# Tuning an antibody Fv against Rof

The target was Rof, a transcriptional antiterminator from Methylotuvimicrobium, possibly represented by just one domain. The site in question was a surface made mostly of strands and their connecting loops, mixing charged and hydrophobic side chains.

Target sequence: MKNQPIACEFHDYIEIACMYGYRVKLMLTEHRIVEGKATDILTEQDKREFLVIDNGERQKVELSEIVEMETRTPGAKFQNIRFK

Starting Fv: VH: EVQLVESGGGLVKPGGSLRLSCAASGFTISIYAMHWVRQAPGKGLEWVSSISGVYGDIYYADSVKGRFTISRDNSGNSLFLQMNSLRVEDTAVYYCARLNEYITSSSSDSSSNNWGQGTLVTVSS VL: QSVLTQTPSASGTPGQRVTISCSGSRSIMESITIYWFQQFPGAAPQLLIYRNNKRPSGVPARFSGSKSDTSASLAISGLRSEDEAHYYCAATEGNKLIWVFGGGTKVTVL

The predicted pose of the binder on its target:
């Protein structure tokens, strides 16, 4: 099956997280976890988009793999966004 | 090379306490979820407790809630299990483990699974 | 009792195929990802299969995993004497960092 791009509204939440540098917990497909500060969105040559997470290491997470994003930053504009 | 080395096991009477330690090397403990898993003599594996990496969320099996406390020292790269009000049924080899998969900055996907050698806790009158 | 049920033993002769099952309710099996661990006597468990059917580097191809709506299976093709061990299925409950282990299956090589 083809990978499906995420809906525009979910992309907006990711952009907000990066804009304010939210601390997030990402739950990914196949029950994988990434925790850290959202810092940037990168687009690769093949048009795949990645969220950059900083937790002392710089981790790239493909947007299509995100199942849920939980914010841990106090006062964040949203608390929990389920993508899938 | 990743290594996990448990210590602090021993013989203790029911109602007593022990503190287990797990020294981690080859990776930064504060980034990854860490776990205690135990195995009673001749029995299967039983999950005991976990602490998440960055945020330190803590989880316990129902059988140990209120008696055991998981913690870690990030500067010392070590995991701990404080065991209070010990019972005979807590007798087991206790393993320190890294079980959950995480994405690292240098690779998109890998199986990161590591167990220590175990430390024996015996609770007996 | 574990929510994951394994038969306690299995056996075969060298060269045979042995299949170990790990079962649970449909609702539970649909929400989890299965791991398999191998444990030799006196040693710590070692990861054998992750995310239902993937092998870590160094695990022989004769070990394979599969998962359906109600069960998971570990198959050992070309059974060897060194495969005599206990095998545990295990799962994590999504994003909660909680693990559950099956009761284990002792594989005996006759």
């Amino acid at each position: 099956m083809k990978n499906q791009p995420i809906a525009c509204e979910f992309h907006d939440y990711i952009e907000i997280a990066c804009m304010y540098g939210y601390r997030v917990k990402l739950m990914l497909t196949e029950h994988r976890i990434v925790e850290g500060k959202a810092t940037d969105i990168l687009t690769e040559q093949d048009k795949r988009e990645f969220l950059v997470i900083d937790n002392g290491e710089r981790q790239k997470v493909e947007l299509s793999e995100i199942v849920e994003m939980e914010t841990r930053t106090p006062g964040a504009k949203f608390q929990n966004i389920r993508f899938k | 090379e990743v290594q996990l080395v448990e210590s602090g096991g021993g013989l203790v009477k029911p109602g007593g306490s022990l503190r287990l330690s797990c020294a981690a090397s080859g990776f930064t403990i504060s980034i990854y979820a860490m776990h205690w898993v135990r195995q009673a003599p001749g029995k299967g594996l039983e999950w005991v407790s976990s602490i998440s990496g960055v945020y330190g969320d803590i989880y316990y099996a129902d059988s140990v809630k209120g008696r055991f406390t998981i913690s870690r020292d990030n500067s010392g790269n070590s995991l701990f299990l404080q065991m209070n009000s010990l019972r005979v049924e807590d007798t087991a080899v206790y393993y320190c483990a890294r079980l959950n998969e995480y994405i690292t900055s240098s690779s998109s996907d890998s199986s990161s699974n590591n167990w220590g050698q175990g430390t024996l806790v015996t609770v007996s009158s | 009792q574990s929510v994951l049920t394994q038969t306690p033993s299995a056996s075969g002769t060298p060269g045979q195929r042995v299949t170990i099952s790990c079962s649970g309710s449909r609702s539970i099996m649909e929400s989890i990802t299965i791991y398999w661990f191998q444990q030799f006597p006196g040693a710590a468990p070692q990861l054998l299969i992750y995310r239902n059917n993937k092998r870590p580097s160094g695990v022989p191809a004769r070990f394979s995993g599969s998962k359906s709506d109600t069960s998971a299976s570990l198959a050992i093709s070309g059974l060897r004497s060194e495969d005599e061990a206990h095998y545990y299925c295990a799962a994590t409950e999504g994003n909660k960092l909680i693990w559950v282990f099956g009761g284990g299956t002792k594989v005996t090589v006759l």

Every structure and binding effect here was computed, and none was measured. Numbering runs sequentially along each chain rather than by an antibody scheme. Mutations are always in the antibody, and any other residue without a heavy-chain or light-chain label is the target's. Each round started from the best design so far, the working design.

## The CDR loops and the strand face

Round 1 combined heavy-chain S105F with light-chain S31T and N95H. The starting Fv had no reliable placement on Rof, so the old residues had no assignable contacts. The predicted consequence was roughly preserved binding. The variant could not be placed reliably either, and the starting design stayed.

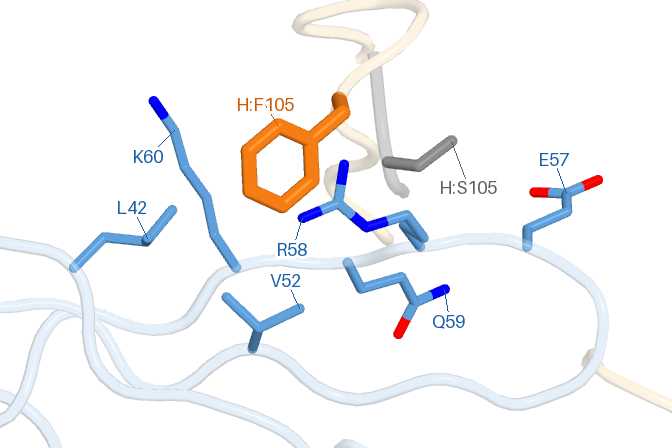
Heavy-chain S105F, with the old side chain gray, the new one orange and target residues, including Glu57, Gln59 and Lys60, blue. These views use one predicted model apiece and draw its polar contacts as dashes; the text follows the consensus of the predictions, so the two can differ.

Round 2 tried heavy-chain Y55F in CDR-H2, where the tyrosine's partners were likewise unknown. All told, this variant was predicted to bind more strongly, and it became the working design. The phenylalanine lay against Arg23, Val24, Lys25, Glu35 and Arg72. Long charged side chains have hydrocarbon stems that can cradle a ring, and dropping the hydroxyl may have avoided burying an unpartnered polar group.

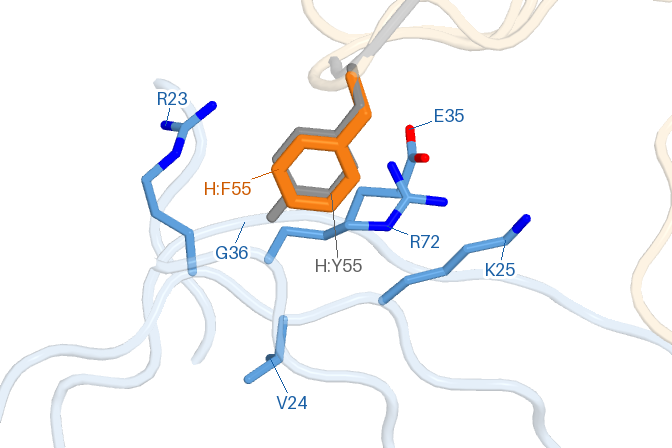
Heavy-chain Y55F with target Arg23, Val24, Lys25, Glu35 and Arg72.

## CDR-L3, CDR-H2 and the stretch from His31 to Glu35

Round 3 paired light-chain G94Y and N95G. The glycine's backbone had hydrogen-bonded to His31, and the asparagine had rested on Met27. Relative to the working design, predicted binding improved greatly, and both mutations were carried forward. Light-chain Tyr94 kept the backbone bond, covered Met27, His31, Val67 and Arg82, and hydrogen-bonded to Glu68, while the light-chain Gly95 backbone bonded to Lys25. The heavy chain also gained contacts with Val34, Glu35 and Asn55. Tyrosine plausibly suited a hydrophobic patch with a polar rim, though this round did not separate the mutations.

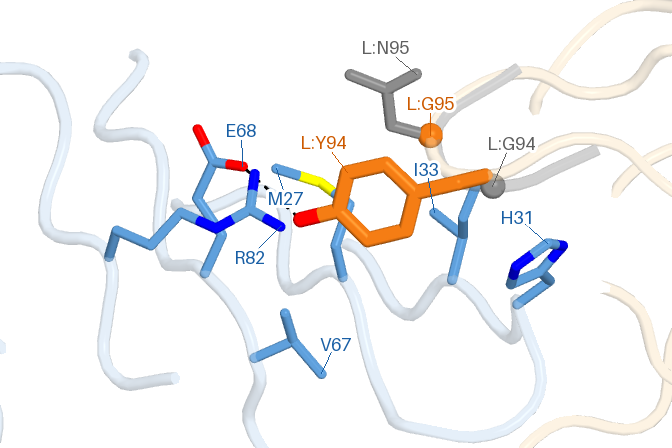
Light-chain G94Y and N95G with target Met27, His31, Val67, Glu68 and Arg82.

Round 4 made heavy-chain D57Y and light-chain T92L. The aspartate had formed a salt bridge with Arg72 while sitting near the similarly charged Glu35, and the threonine's backbone had bonded to His31. The pair came out as strongly affinity-reducing in the prediction. No dependable pose remained. Losing the salt bridge or crowding the interface could have been responsible.

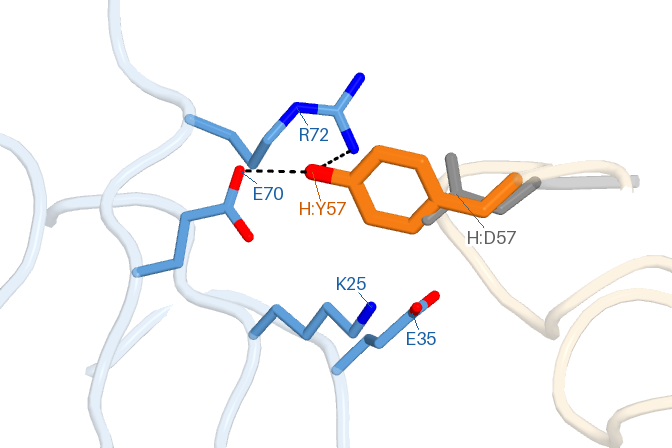
Heavy-chain D57Y with target Lys25, Glu35, Glu70 and Arg72.

Round 5 changed only that His31-bonded threonine, with light-chain T92G. The consequence was weakened predicted binding. Glycine merely grazed His31, and light-chain Tyr94 lost its own backbone bond there. The threonine's branched side chain probably held the loop in shape for those bonds.

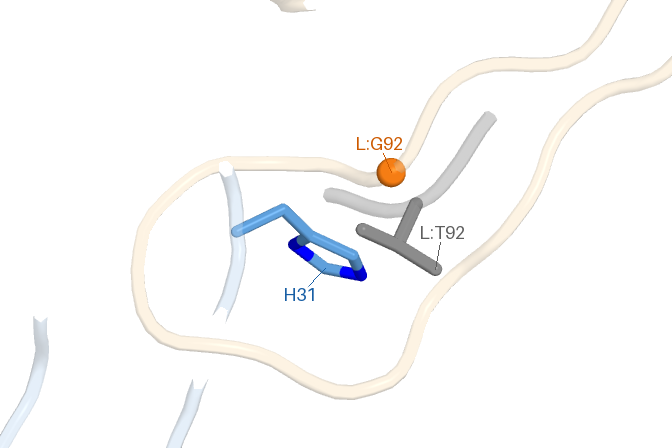
Light-chain T92G with target His31.

Round 6 combined heavy-chain S52K and light-chain G95A. The serine had hydrogen-bonded to Glu35, and the glycine's backbone to Lys25. Overall, the variant was modelled to bind far more weakly. Lysine hardly reached Glu35, and alanine held no lasting contact. CDR-H3 gained bonds to Ile33 and Glu35, but the other heavy-chain loops lost contacts with Glu35, Asn55 and Glu57. Despite its complementary charge, lysine may have been too long for the serine's place.

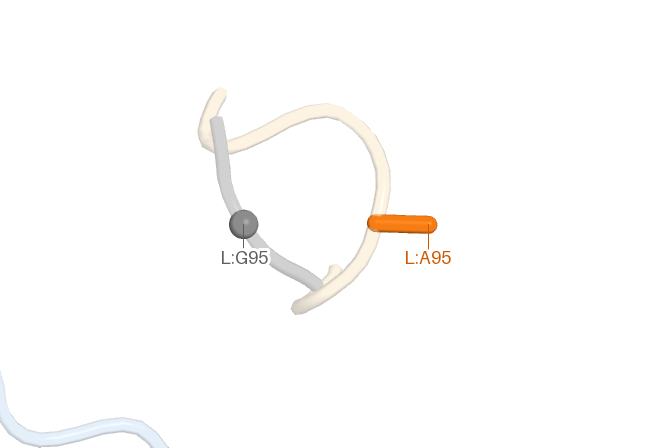
Light-chain G95A, with the old binder laid onto the new pose and no target residue near enough to draw.

## CDR-H3 and CDR-L3 across the site

Round 7 introduced heavy-chain E101H and I103Y with light-chain E93K. The isoleucine had nestled against Leu28, Val34, Lys60 and Val61, while the heavy-chain and light-chain glutamates had only brushed Arg32 and His31, respectively. Against the working design, computed binding deteriorated sharply. Histidine bonded backbone to backbone with Ile33, tyrosine lay on Arg32 and Val61, and lysine stayed marginal. Light-chain Tyr94 lost its His31 bond and Arg82 packing. The larger ring may have fitted the isoleucine's niche poorly, but no mutation was isolated.

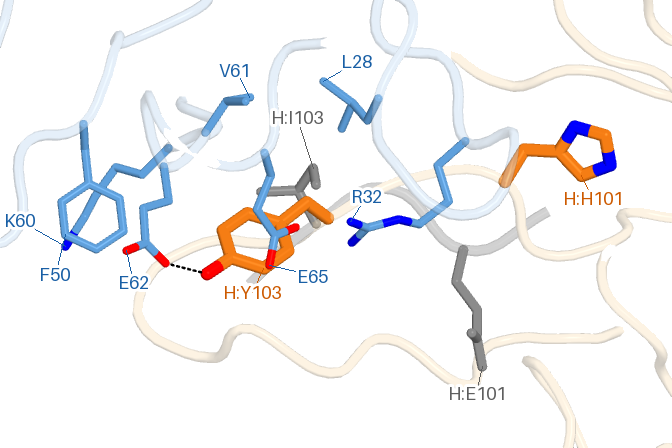
Heavy-chain I103Y and E101H with target Leu28, Arg32, Lys60 and Val61.

Round 8 tried heavy-chain D57S and T104M with light-chain Y94W. The aspartate had paired with Arg72, the threonine had skimmed Lys60, and the tyrosine had covered the Met27 patch and bonded to Glu68. The prediction marked the set as severely affinity-reducing. The Fv could no longer be placed with confidence. Removing both the aspartate's charge and the tyrosine's hydroxyl was a plausible cause.

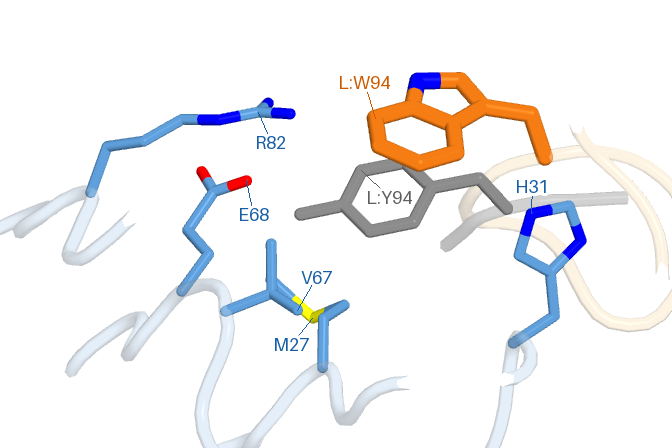
Light-chain Y94W, laid onto the earlier design's pose, with target Met27, His31, Val67, Glu68 and Arg82.

Round 9 made heavy-chain E101H and Y102Q with light-chain G95K. The glutamate had brushed Arg32, the tyrosine had leaned on Ile33, Val34 and Gln59, and the glycine's backbone had bonded to Lys25. The expected consequence was strengthened binding, and all three mutations joined the working design. Histidine settled on Ile33, while glutamine made only glancing contacts. Lysine kept the backbone bond, lay along Met27 and formed a salt bridge with Glu68, apparently using both its stem and its charge. Elsewhere, heavy-chain Tyr59 bonded to Lys25 and light-chain Arg51 paired with Glu65.

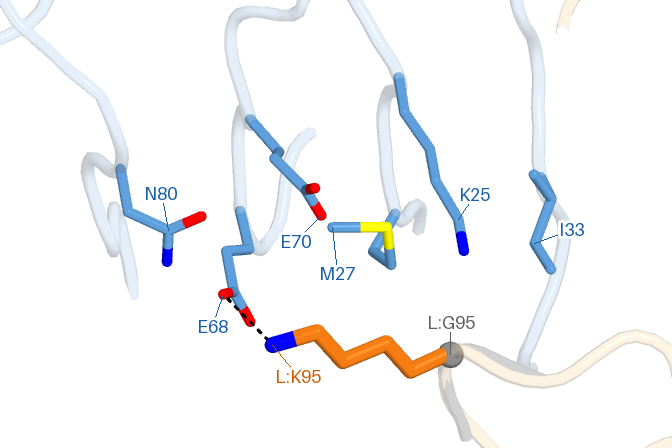
Light-chain G95K with target Lys25, Met27, Ile33 and Glu68.

Round 10 combined heavy-chain V54A and Q102Y with light-chain E93K. The valine had touched Asn55 and Glu35, bonding to the latter through its backbone. The glutamine had hovered near Ile33 through Glu35, Asn55 and Gln59, and the glutamate near His31. All told, the variant was predicted to bind much more weakly. Alanine kept Glu35 but lost Asn55, tyrosine lay on Arg32, and lysine found no steady partner. CDR-L1 also lost packing on His31, suggesting a disturbance beyond the mutated positions.

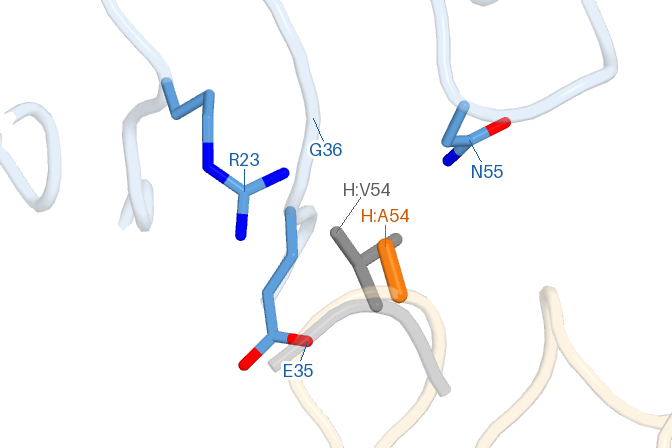
Heavy-chain V54A with target Arg23, Glu35, Gly36 and Asn55.

Round 11 tested light-chain Y94L alone. The tyrosine had covered Met27, His31, Val67 and Arg82, with hydrogen bonds to His31, Glu68 and Arg82. Relative to the working design, modelled binding deteriorated steeply. Leucine retained only the packing on Met27 and His31. Hydrophobicity alone apparently could not replace the ring's reach and polar tip.

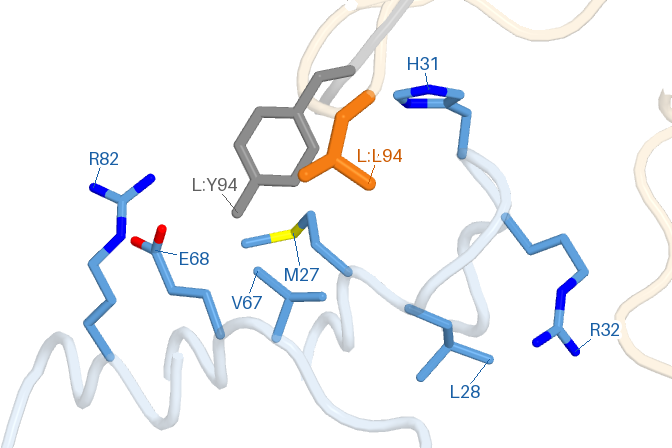
Light-chain Y94L with target Met27, His31, Val67, Glu68 and Arg82.

Round 12 brought together heavy-chain Q102Y and light-chain E93K and K95G. The glutamine and glutamate had touched Rof lightly, whereas the lysine had engaged Lys25, Met27 and Glu68. The combination was computed to be strongly affinity-reducing. Tyrosine rested on Val34 and Gln59, the new lysine grazed His31, and glycine kept only the Lys25 bond. Losing the Glu68 salt bridge probably contributed.

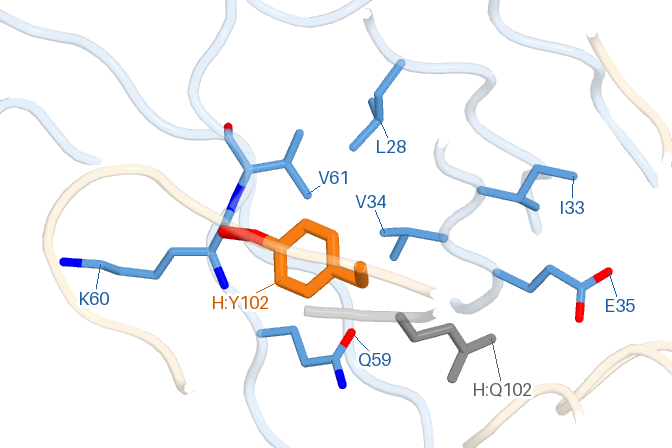
Heavy-chain Q102Y with target Ile33, Val34, Glu35 and Gln59.

Round 13 paired heavy-chain Q102Y with light-chain L97D, replacing the loosely engaged glutamine and a leucine that had skimmed Ile33. The predicted consequence was essentially preserved binding, and the working design stayed. Tyrosine brushed Gln59, aspartate sat near the like-charged Glu35, and light-chain Arg51 lost its Glu65 bridge. The contacts did not explain why this was tolerated.

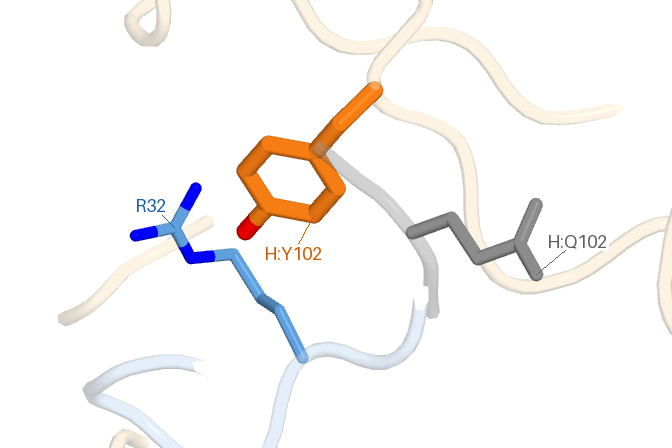
Heavy-chain Q102Y with target Arg32, the old binder laid onto the new pose.

Round 14 isolated light-chain K95G, removing the side chain that had spanned Met27 and Glu68. In sum, the variant was expected to bind more weakly. Glycine retained only the backbone bond to Lys25, and heavy-chain Tyr59 lost its bond to that residue. This supported a contribution from the lysine side chain itself in round 9.

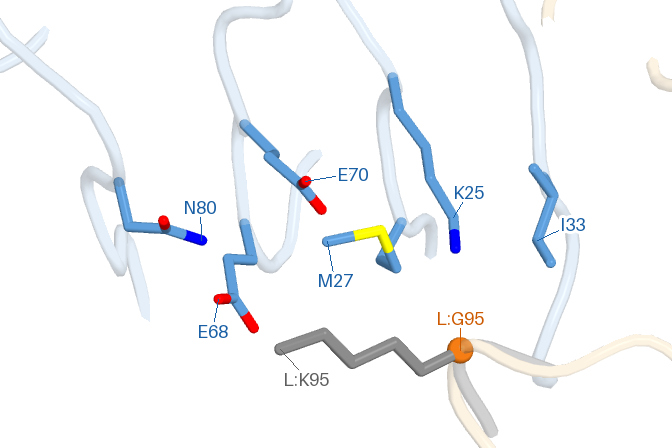
Light-chain K95G with target Lys25, Met27, Ile33 and Glu68.

Round 15 made heavy-chain Q102Y and light-chain E93K, where the old residues had made faint contacts around Val34 and His31, respectively. Compared with the working design, predicted binding deteriorated greatly. Tyrosine nevertheless contacted Leu28, Arg32 and Val34 and bonded to Glu65 and the Lys60 backbone. Lysine only grazed His31, to which light-chain Thr92 lost a hydrogen bond. Since Q102Y was tolerated in round 13, suspicion fell on E93K, perhaps through altered charge or loop shape, although it was never tested alone.

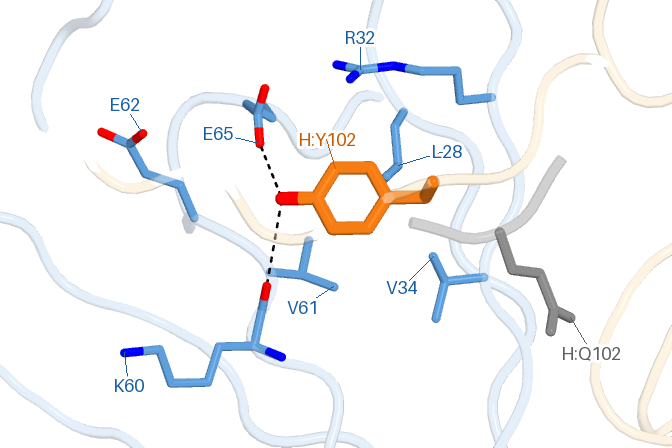
Heavy-chain Q102Y with target Leu28, Arg32, Val34, Lys60 and Glu65.

## CDR-L1, CDR-L2 and CDR-H1

Round 16 tried light-chain S31G, where the serine had hydrogen-bonded to His31. The mutation registered as about affinity-neutral in the prediction and was not kept. Glycine bonded backbone to backbone with Glu30, possibly offsetting the loss of both the serine's bond and the Glu65 bridge from light-chain Arg51.

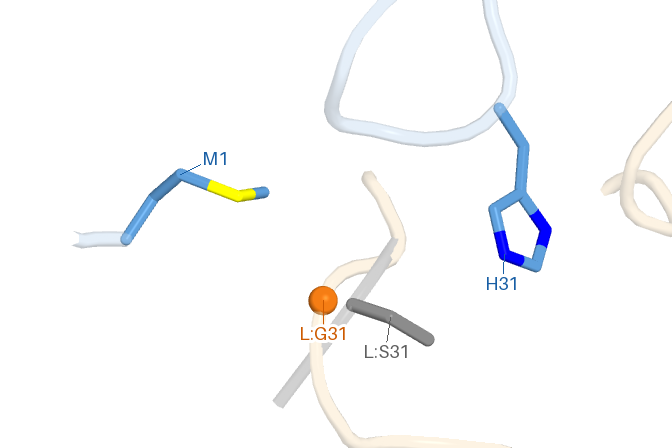
Light-chain S31G with target Met1 and His31.

Round 17 combined heavy-chain Y32A with light-chain Y35L and R51K. The heavy-chain tyrosine had pressed against and bonded to Glu57, while the light-chain tyrosine had no steady contact. The arginine had bridged Glu30 and Glu65 while lying against Arg32. The modelled consequence was greatly weakened binding. Neither alanine nor leucine engaged Rof, and lysine was left near the positive Arg32 without salt bridges. Those lost polar contacts probably mattered, though the blame could not be divided.

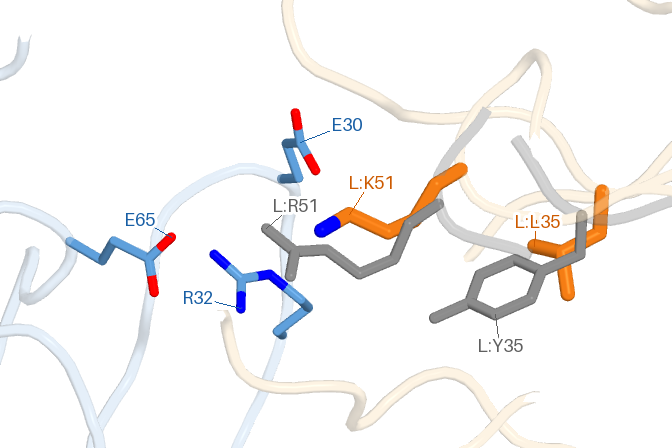
Light-chain R51K and Y35L with target Glu30, Arg32 and Glu65.

## The whole interface

The best design came from round 9. It differed from the start by heavy-chain Y55F, E101H and Y102Q and light-chain G94Y and N95K, and it had a confidently modelled interface and far stronger predicted binding.

Final Fv: VH: EVQLVESGGGLVKPGGSLRLSCAASGFTISIYAMHWVRQAPGKGLEWVSSISGVFGDIYYADSVKGRFTISRDNSGNSLFLQMNSLRVEDTAVYYCARLNHQITSSSSDSSSNNWGQGTLVTVSS VL: QSVLTQTPSASGTPGQRVTISCSGSRSIMESITIYWFQQFPGAAPQLLIYRNNKRPSGVPARFSGSKSDTSASLAISGLRSEDEAHYYCAATEYKKLIWVFGGGTKVTVL

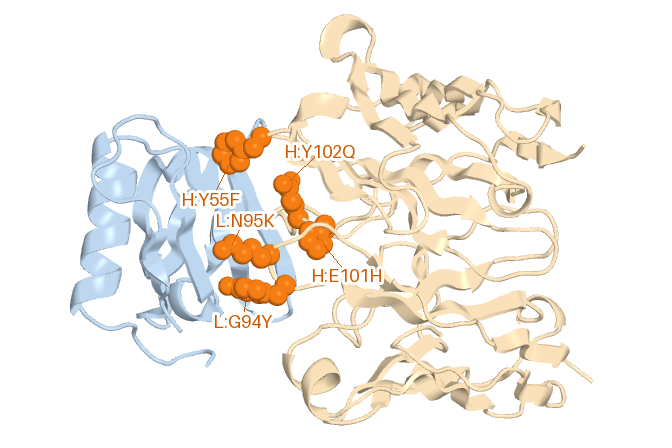
The final complex, with Rof pale blue, the Fv pale orange and side chains that differ from the start as orange spheres.

The predictions most clearly favored three residues, each backed by a single-mutation comparison. Heavy-chain Phe55 supplied a plain aromatic ring against Arg23, Lys25 and Arg72. Light-chain Tyr94 supplied a hydroxyl-tipped ring over Met27 and Val67, and light-chain Lys95 a long positive side chain reaching Glu68. Threonine was also favored over glycine at light-chain position 92, beside His31.

Less directly, they favored keeping small, polar heavy-chain Ser52 at Glu35, acidic heavy-chain Asp57 at Lys25 and Arg72, heavy-chain Tyr32 at Glu57, and light-chain Arg51 between Glu30 and Glu65. They argued against trimming these anchors, against trading light-chain Tyr94 for leucine, and against lysine at light-chain position 93, which accompanied a large predicted loss whenever it appeared.